# Nanobody design against an Imm63 family immunity protein

The target is an Imm63 family immunity protein from Burkholderiaceae.

Target sequence: MIEATAIQDQIYKLGNRAAIPKDLLLLRTVSVGDGTPHLELKNGEFHYVIAERGLEFSRRKTTDLDNFLYWFFEAICSRFSFEYELHHRIVGQDPRRIAFAKRIELMNLINPTWAAKAQDDISSILVSSPYNDDV

Starting nanobody, numbered sequentially along the chain: QVQLQESGGGLVEAGGSLRLSCLGSGLIYGLSVIGWFRQAPGKEREFVASIDRMFGHENYADSVKGRFTISRDNAKNTVYLQMSSLKPEDTAVYYCAGAKFFRGAVWGQGTQVTVSS

Predicted complex (target, then binder):
């Protein structure tokens, strides 16, 4: 059974590849009550949990550490990508164009296999919700 | 800078349907998960349904499974709660809420749903 401290060490190594500040890479193992995702290890599963003020919003489970790490870093890269888009906004363009492109760039620095997976996920989103530059 | 505004509440007879809308005034993709909670008079606020931003994973409270469906329209920056087979027990103020990445949550002001028998 892998321990949370070993997972945390791996998160620091991976996040360093994209120069992500260590304070944003802290793996929480209990809810802090503010919607910050946390890890629960139980029954051989990694649970990725989002809760705020005692109210659980979401719980995802996997037996695969790589899947959990993908979720963890996808969230971080998405945050940075939307912050990046806010500072590089193009009026009359769907903000997802810049944000999605930036997310893939960051994921490539961290793990190219995850970047490919993120691209597939974005492609699926765009099938049901194509870019709309009429914004 | 995400703000959430609910609409679509109202009075409906038992067995009826309503669709709630949650319009984001910022980019709701900046929320890791977004969903619905409700609070009946004199009761604690409770989870109803949520949808994960990136992976589309839907979560439902047991009391609404099979009757309520959460969905999103990314182009309209909107999340919907389709409610069917409504019961008097579903009467509550419904809140749209979402968790920010890493810190904080956003809550709407609420919309009243009243189910008469």
């Amino acid at each position: 059974m892998i321990e949370a401290t070993a997972i945390q060490d791996q998160i620091y190594k991976l996040g360093n590849r994209a120069a992500i500040p260590k304070d944003l890479l802290l793996l929480r193992t209990v809810s802090v009550g503010d919607g910050t995702p946390h890890l629960e290890l139980k029954n051989g599963e990694f649970h990725y949990v989002i809760a705020e003020r005692g109210l659980e919003f979401s719980r995802r489970k996997t037996t695969d550490l790589d899947n959990f790490l993908y979720w963890f870093f996808e969230a971080i890269c998405s945050r940075f990508s939307f912050e990046y888009e806010l500072h590089h906004r193009i009026v009359g363009q769907d903000p997802r164009r810049i944000a999605f492109a930036k997310r893939i760039e960051l994921m490539n620095l961290i793990n190219p296999t995850w970047a490919a997976k993120a691209q597939d996920d974005i492609s699926s989103i765009l099938v049901s919700s194509p870019y709309n530059d009429d914004v | 800078q995400v703000q959430l505004q609910e609409s679509g509440g109202g009075l409906v007879e038992a067995g009826g349907s309503l669709r709630l809308s949650c319009l984001g005034s910022g980019l709701i993709y900046g929320l890791s998960v977004i969903g619905w909670f409700r609070q009946a008079p004199g009761k604690e606020r409770e989870f109803v349904a949520s949808i994960d931003r990136m992976f589309g994973h839907e979560n439902y409270a047991d009391s609404v499974k099979g009757r309520f469906t959460i969905s999103r329209d990314n182009a309209k920056n909107t999340v919907y709660l389709q409610m069917s087979s409504l019961k008097p027990e579903d009467t509550a103020v419904y809140y749209c809420a979402g968790a920010k990445f890493f810190r904080g949550a956003v809550w709407g002001q609420g919309t009243q749903v009243t189910v008469s028998s």

All structures and binding effects here come from computation rather than measurement.

## CDR1 and CDR2 contacts

Round 1 tries L27S+D52T+N59R+A97G, and predicted affinity falls. Leu27 in CDR1 and Ala97 in CDR3 originally rest on target Pro95 and Phe57, while CDR2's Asp52 and Asn59 only graze the target. Trimming the nonpolar side chains may cost packing, but no reliable pose emerges to confirm it. The starting nanobody remains the working design.

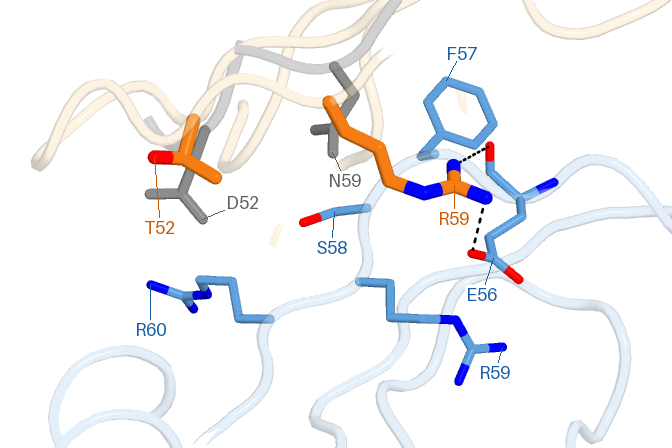
N59R and D52T near target Glu56 to Arg60, with old side chains gray, new ones orange and target residues blue. In every panel, a dashed line is a polar contact in that particular model; the description keeps to bonds found in a majority of the models.

In round 2, V33L+R53D is expected to reduce affinity sharply. CDR1's Val33 sits against target Ile50, Phe57 and Ser58, and CDR2's Arg53 forms a salt bridge with target Glu74. Leucine may crowd the strands and aspartate may repel the glutamate, though the variant cannot be placed with confidence. Both are dropped.

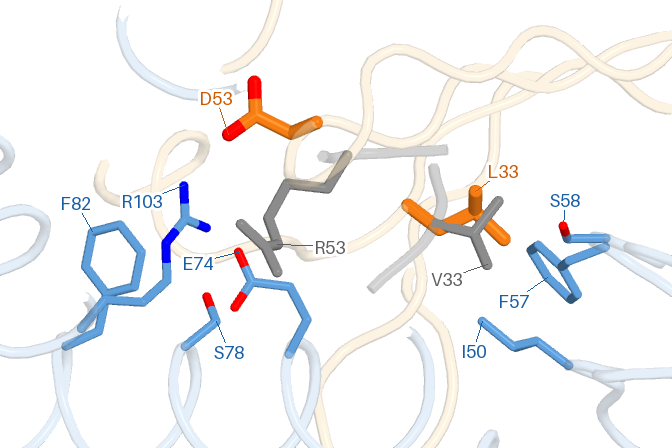
V33L and R53D with target Ile50, Phe57, Glu74 and Ser78.

## Packing on the strands and helices

Round 3 brings H57F+A99V, and predicted affinity rises. In CDR2, the new phenylalanine keeps histidine's contact with target Arg60 and adds Trp71. In CDR3, valine packs against target Gly35, Ile50 and Phe57, which alanine scarcely reached. Both plausibly bury more nonpolar surface, and the pair enters the working design.

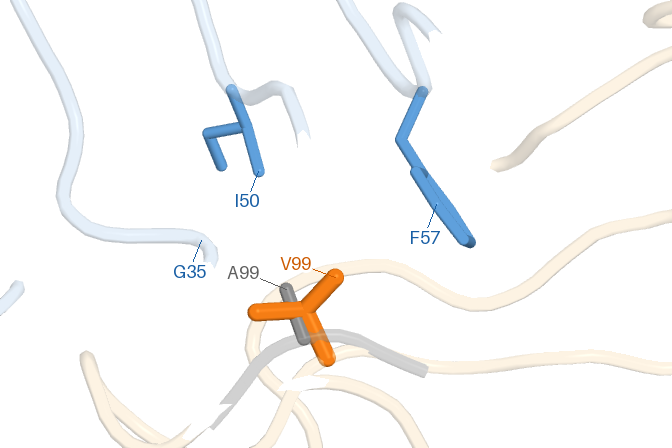
A99V beside target Gly35, Ile50 and Phe57.

With F55L+F57L+A97R+F102H in round 4, predicted affinity falls steeply. The nanobody binds in a different pose: both CDR2 leucines leave the target's Arg60 and Trp71 patch for Leu24, while CDR3's Arg97 and His102 move to target Glu85 and Ile125. Arginine probably fits poorly where alanine met target Phe57, but its effect is not isolated. The set is discarded.

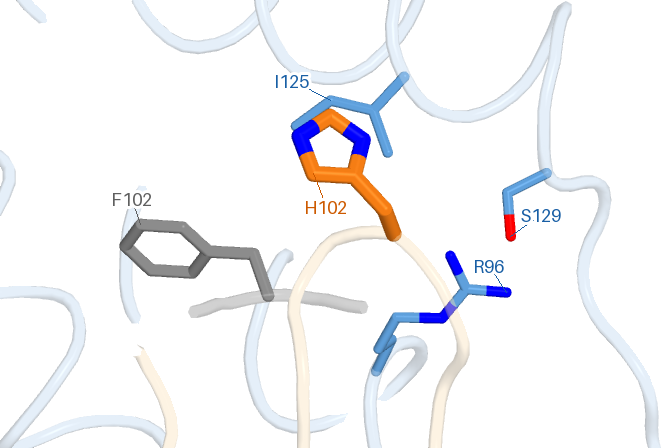
F102H with target Arg96, Ile125 and Ser129, the old binder overlaid on the new pose.

## CDR3 and the surface around target Arg79

Round 5 tests L27F+D52N+F102W+G104I, which is expected to reduce affinity greatly. Asparagine forfeits the charge that pairs binder Asp52 with target Arg60. The other replacements add bulk where Leu27, Phe102 and Gly104 meet target Phe82, Arg79 and Asp34, respectively. Crowding is possible, but there is no dependable pose to check, and none is kept.

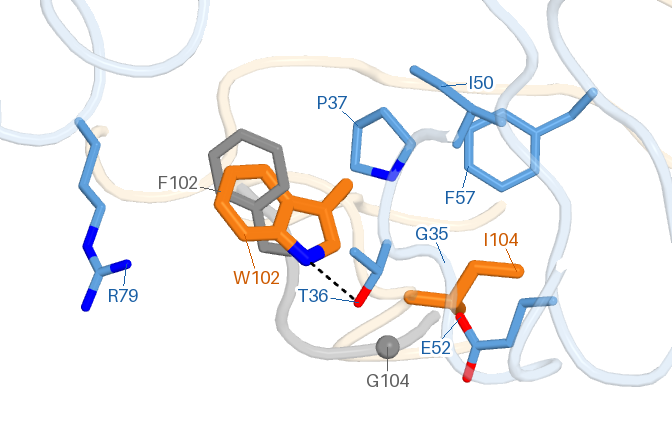
F102W and G104I near target Thr36, Pro37 and Arg79.

F102A+R103G, in round 6, leaves predicted affinity about the same. CDR3 gives up Phe102's packing on target Thr36, Pro37 and Arg79, and its own Arg103 no longer pairs with target Glu83. Removing that arginine also relieves a like-charge approach to target Arg79, which may offset the losses. The working design stands.

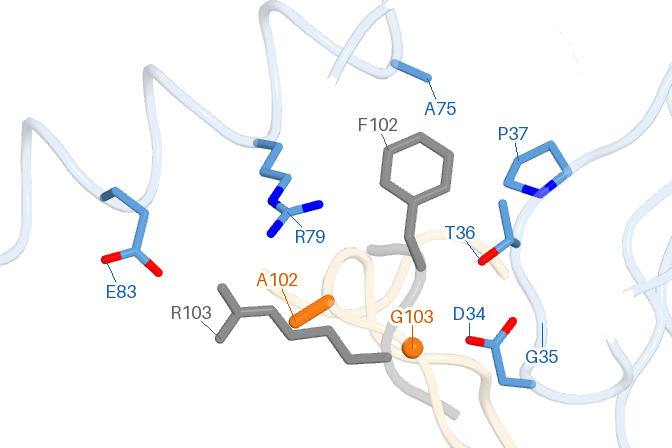
F102A and R103G with target Pro37, Arg79 and Glu83.

Predicted affinity rises in round 7 with S32H+F102S. In CDR1, histidine packs on target Tyr48 and Ile50, where serine barely reached Ile50. Binder Ser102 trades ring packing for a hydrogen bond to target Arg79, and neighboring Phe101 gains target Pro37 and Ile76. Position 102 apparently needs no ring, and both replacements are retained.

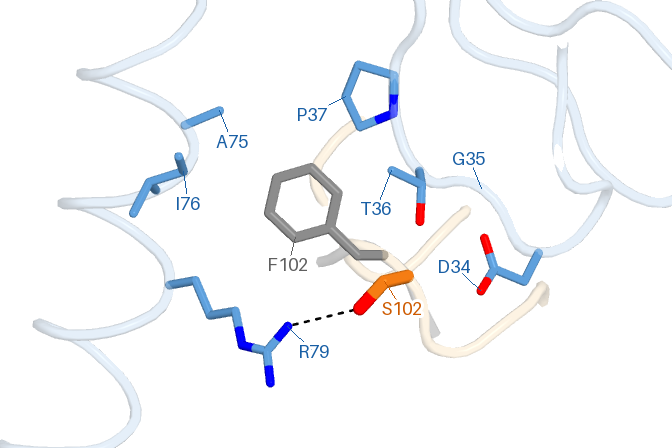
F102S near target Thr36, Pro37 and Arg79.

Round 8's F55S+S102D is expected to enhance affinity. CDR2's residue 55 exchanges packing on target Tyr70, Trp71 and Asp121 for a hydrogen bond to Arg60, while binder Asp102 turns the hydrogen bond with target Arg79 into a salt bridge. Polar partners seem to suit these arginines, and both carry forward.

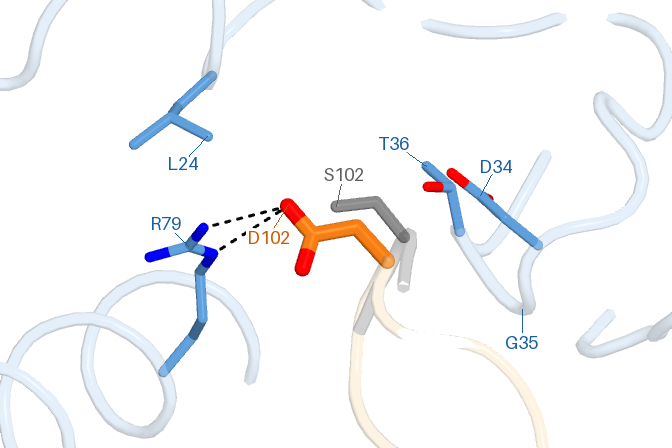
S102D with target Thr36 and Arg79.

## Binder positions 33 and 101

Round 9 introduces H32V+V33W, and predicted affinity falls a long way. CDR1 loses the histidine lying on target Tyr48 and Ile50, and takes on a large ring where valine met target Ile50 and Phe57. A clash is plausible but unconfirmed, since no credible pose is found. Neither is adopted.

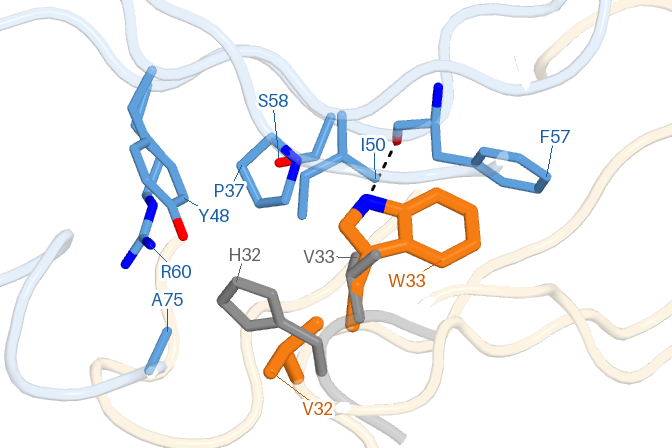
V33W and H32V near target Tyr48, Ile50 and Phe57.

For R53M+F101Y in round 10, predicted affinity rises. Binder Arg53, by now without its salt bridge, lies near target Arg103, so neutral methionine may relieve repulsion. Binder Tyr101 keeps phenylalanine's contacts with target Pro37, Ala75, Ile76 and Arg79, showing no obvious role for its hydroxyl. Both join the working design.

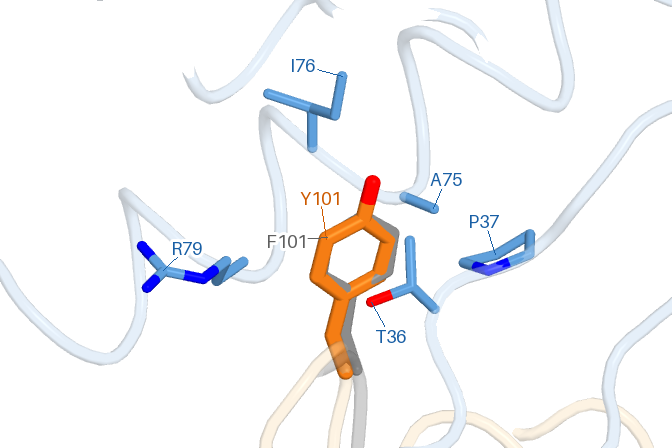
F101Y against target Pro37, Ala75, Ile76 and Arg79.

V33I+Y101A, tried in round 11, is expected to reduce affinity substantially. Binder Ile33 stays on target Phe57, swapping Ser58 for Ile50. Binder Ala101 retains only target Arg79 from the ring's contacts, and the neighboring salt bridge from Asp102 disappears. Losing the ring is the likelier cause, and the pair is rejected.

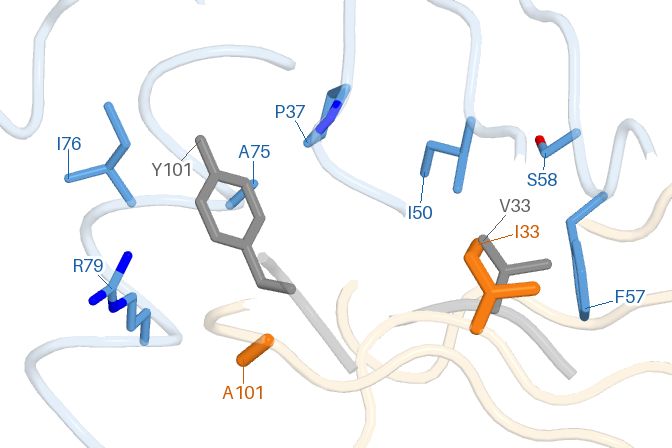
Y101A and V33I with target Pro37, Ile50, Phe57, Ala75 and Arg79.

## Partners for target Arg60 and Arg79

In round 12, F57L+D102S lowers predicted affinity. Binder Leu57 still lies on target Arg60, but binder Asn59 loses its hold on the adjoining strand. Ser102 offers target Arg79 a hydrogen bond in place of the salt bridge. Either change could be responsible, and neither stays.

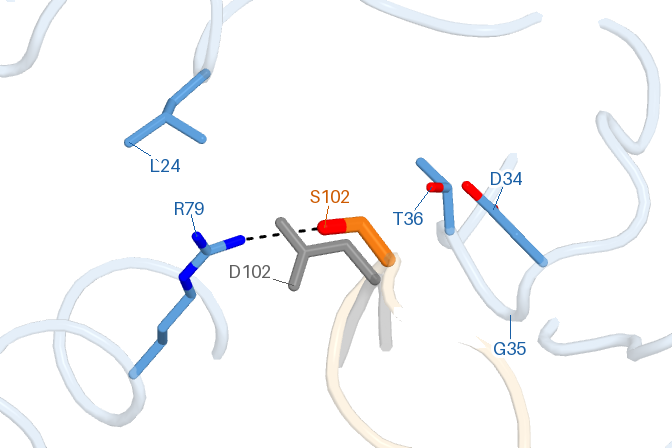
D102S near target Thr36 and Arg79.

Round 13 combines G30I+D52E+D102S+R103G, and predicted affinity rises. CDR1's Ile30 packs on target Phe82, which glycine only brushed. The longer Glu52 in CDR2 gains a salt bridge to target Arg60 and a hydrogen bond to Ser58. CDR3 loses both its salt bridge and its like-charge approach to target Arg79, so Asp102 looks dispensable in this setting. All four are carried forward.

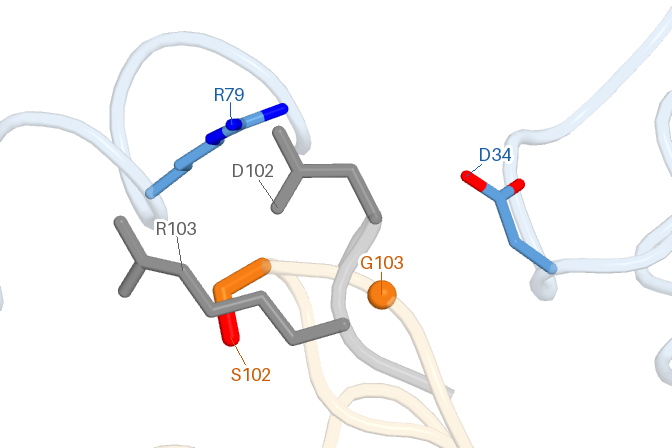
D102S and R103G with target Asp34 and Arg79, the old binder overlaid on the new pose.

## CDR2 and its neighbors

Round 14 makes S50H+M54Q in CDR2, and predicted affinity falls. His50 keeps serine's hydrogen bond to the backbone of target Phe57 and adds contact with Ser58. Gln54 hydrogen-bonds to target Arg103 but abandons methionine's packing on Phe100 and Ile125, while binder Leu27 loses its contacts. The new polar bonds may not repay that lost burial, and the working design is unchanged.

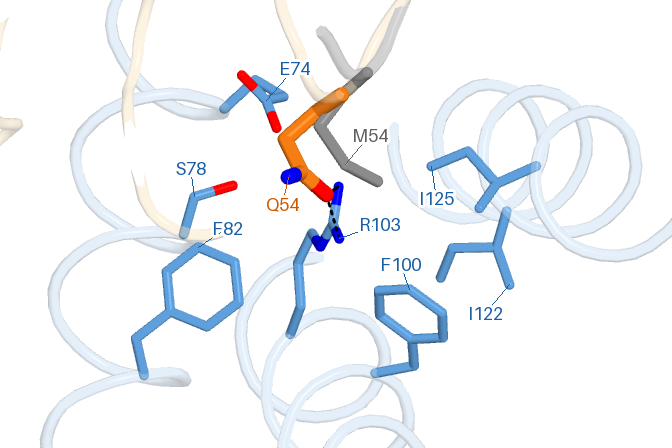
M54Q among target Phe82, Phe100, Arg103 and Ile125.

V33A+F57L is expected to reduce affinity in round 15. Binder Ala33 loses target Ile50 and hardly reaches target Phe57, whereas binder Leu57 maintains contact with target Arg60. Alanine may underfill the site, though leucine at 57 also featured in earlier losses. Both are set aside.

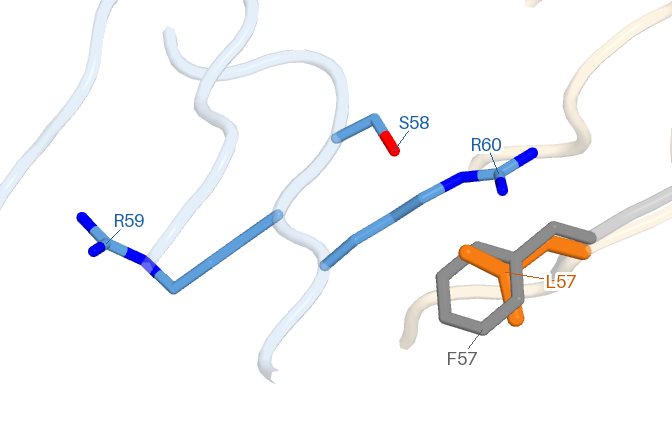
F57L beside target Ser58, Arg59 and Arg60.

Predicted affinity is essentially unchanged by round 16's S55D+N59R. Binder Asp55 and Arg59 add salt bridges to target Arg60 and Glu56, but the aspartate also approaches target Asp121, and CDR1 loses packing on target Pro95 and Phe100. These effects may cancel, and the pair is not taken up.

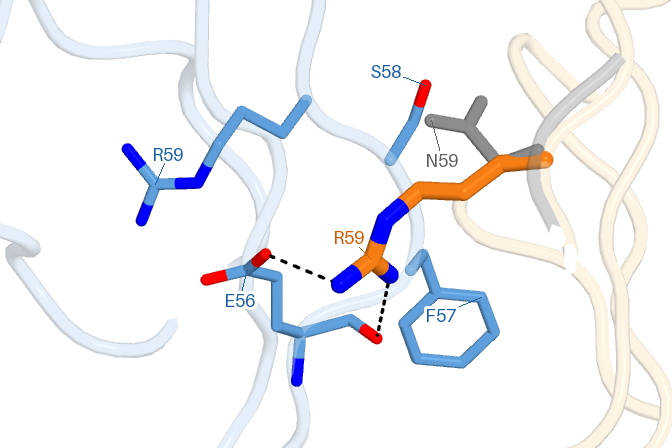
N59R with target Glu56, Phe57, Ser58 and Arg59.

Round 17 applies E52Q+F57V+N59H+Y101R, and predicted affinity falls markedly. Binder Gln52 and Val57 give up the salt bridge and most of the packing on target Arg60, and His59 loses the hydrogen bond to target Ser58. Binder Arg101 loses tyrosine's contact with target Phe82 and puts positive charge beside target Arg79. The cost is probably shared, and none is kept.

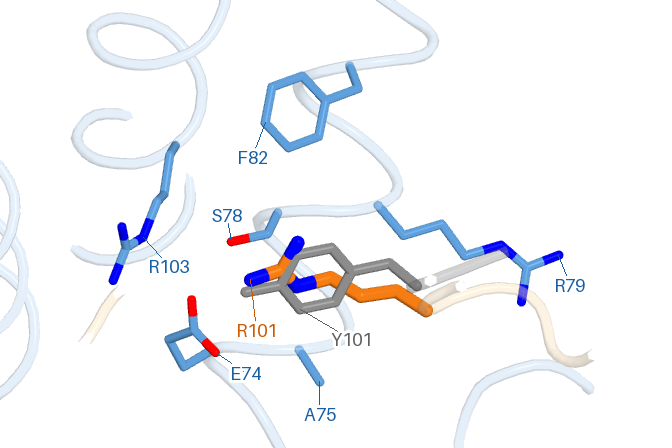
Y101R near target Ala75, Ser78, Arg79 and Phe82.

## The complete interface

The best design is the one from round 13. It has a confidently modelled interface and is expected to bind far more tightly than the start.

Final sequence: QVQLQESGGGLVEAGGSLRLSCLGSGLIYILHVIGWFRQAPGKEREFVASIEMMSGFENYADSVKGRFTISRDNAKNTVYLQMSSLKPEDTAVYYCAGVKYSGGAVWGQGTQVTVSS

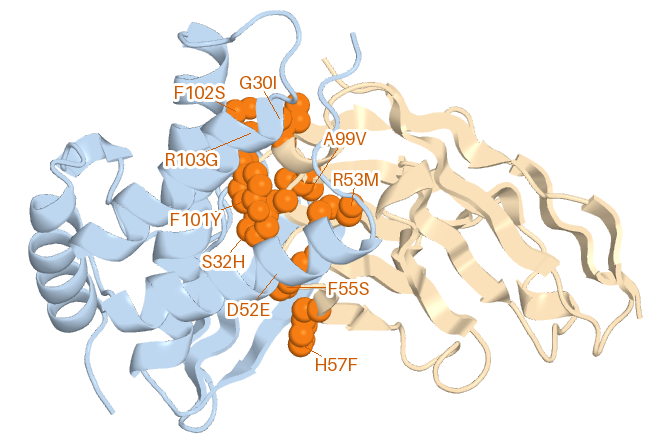
The final complex, target pale blue and binder pale orange, with side chains that differ from the start as orange spheres.

## What the target wants

The predictions favor close nonpolar packing on target Ile50, Leu55 and Phe57, supplied by binder Val33, Ala97, Val99 and framework aromatics, with His32 reaching target Tyr48. On the helices, they favor an aromatic ring at binder 101, against target Ala75 and Arg79. Hydrophobic residues at binder 27, 29, 30 and 54 cover the target patch of Phe82, Pro95, Phe100 and Ile125.

Target Arg60 is suited by an acid at binder 52 and phenylalanine at 57. Binder Ser50 and Asn59 hydrogen-bond to the target's strand, and Gly104 to the backbone of target Asp34. Small residues suffice at binder 55, 102 and 103.

The predictions argue against resizing binder Val33, removing the rings at binder 57 or 101, and placing positive charge near target Arg79 or Arg103. Extra salt bridges do not guarantee a gain. Because every round changes several residues, these single-position preferences remain inferences.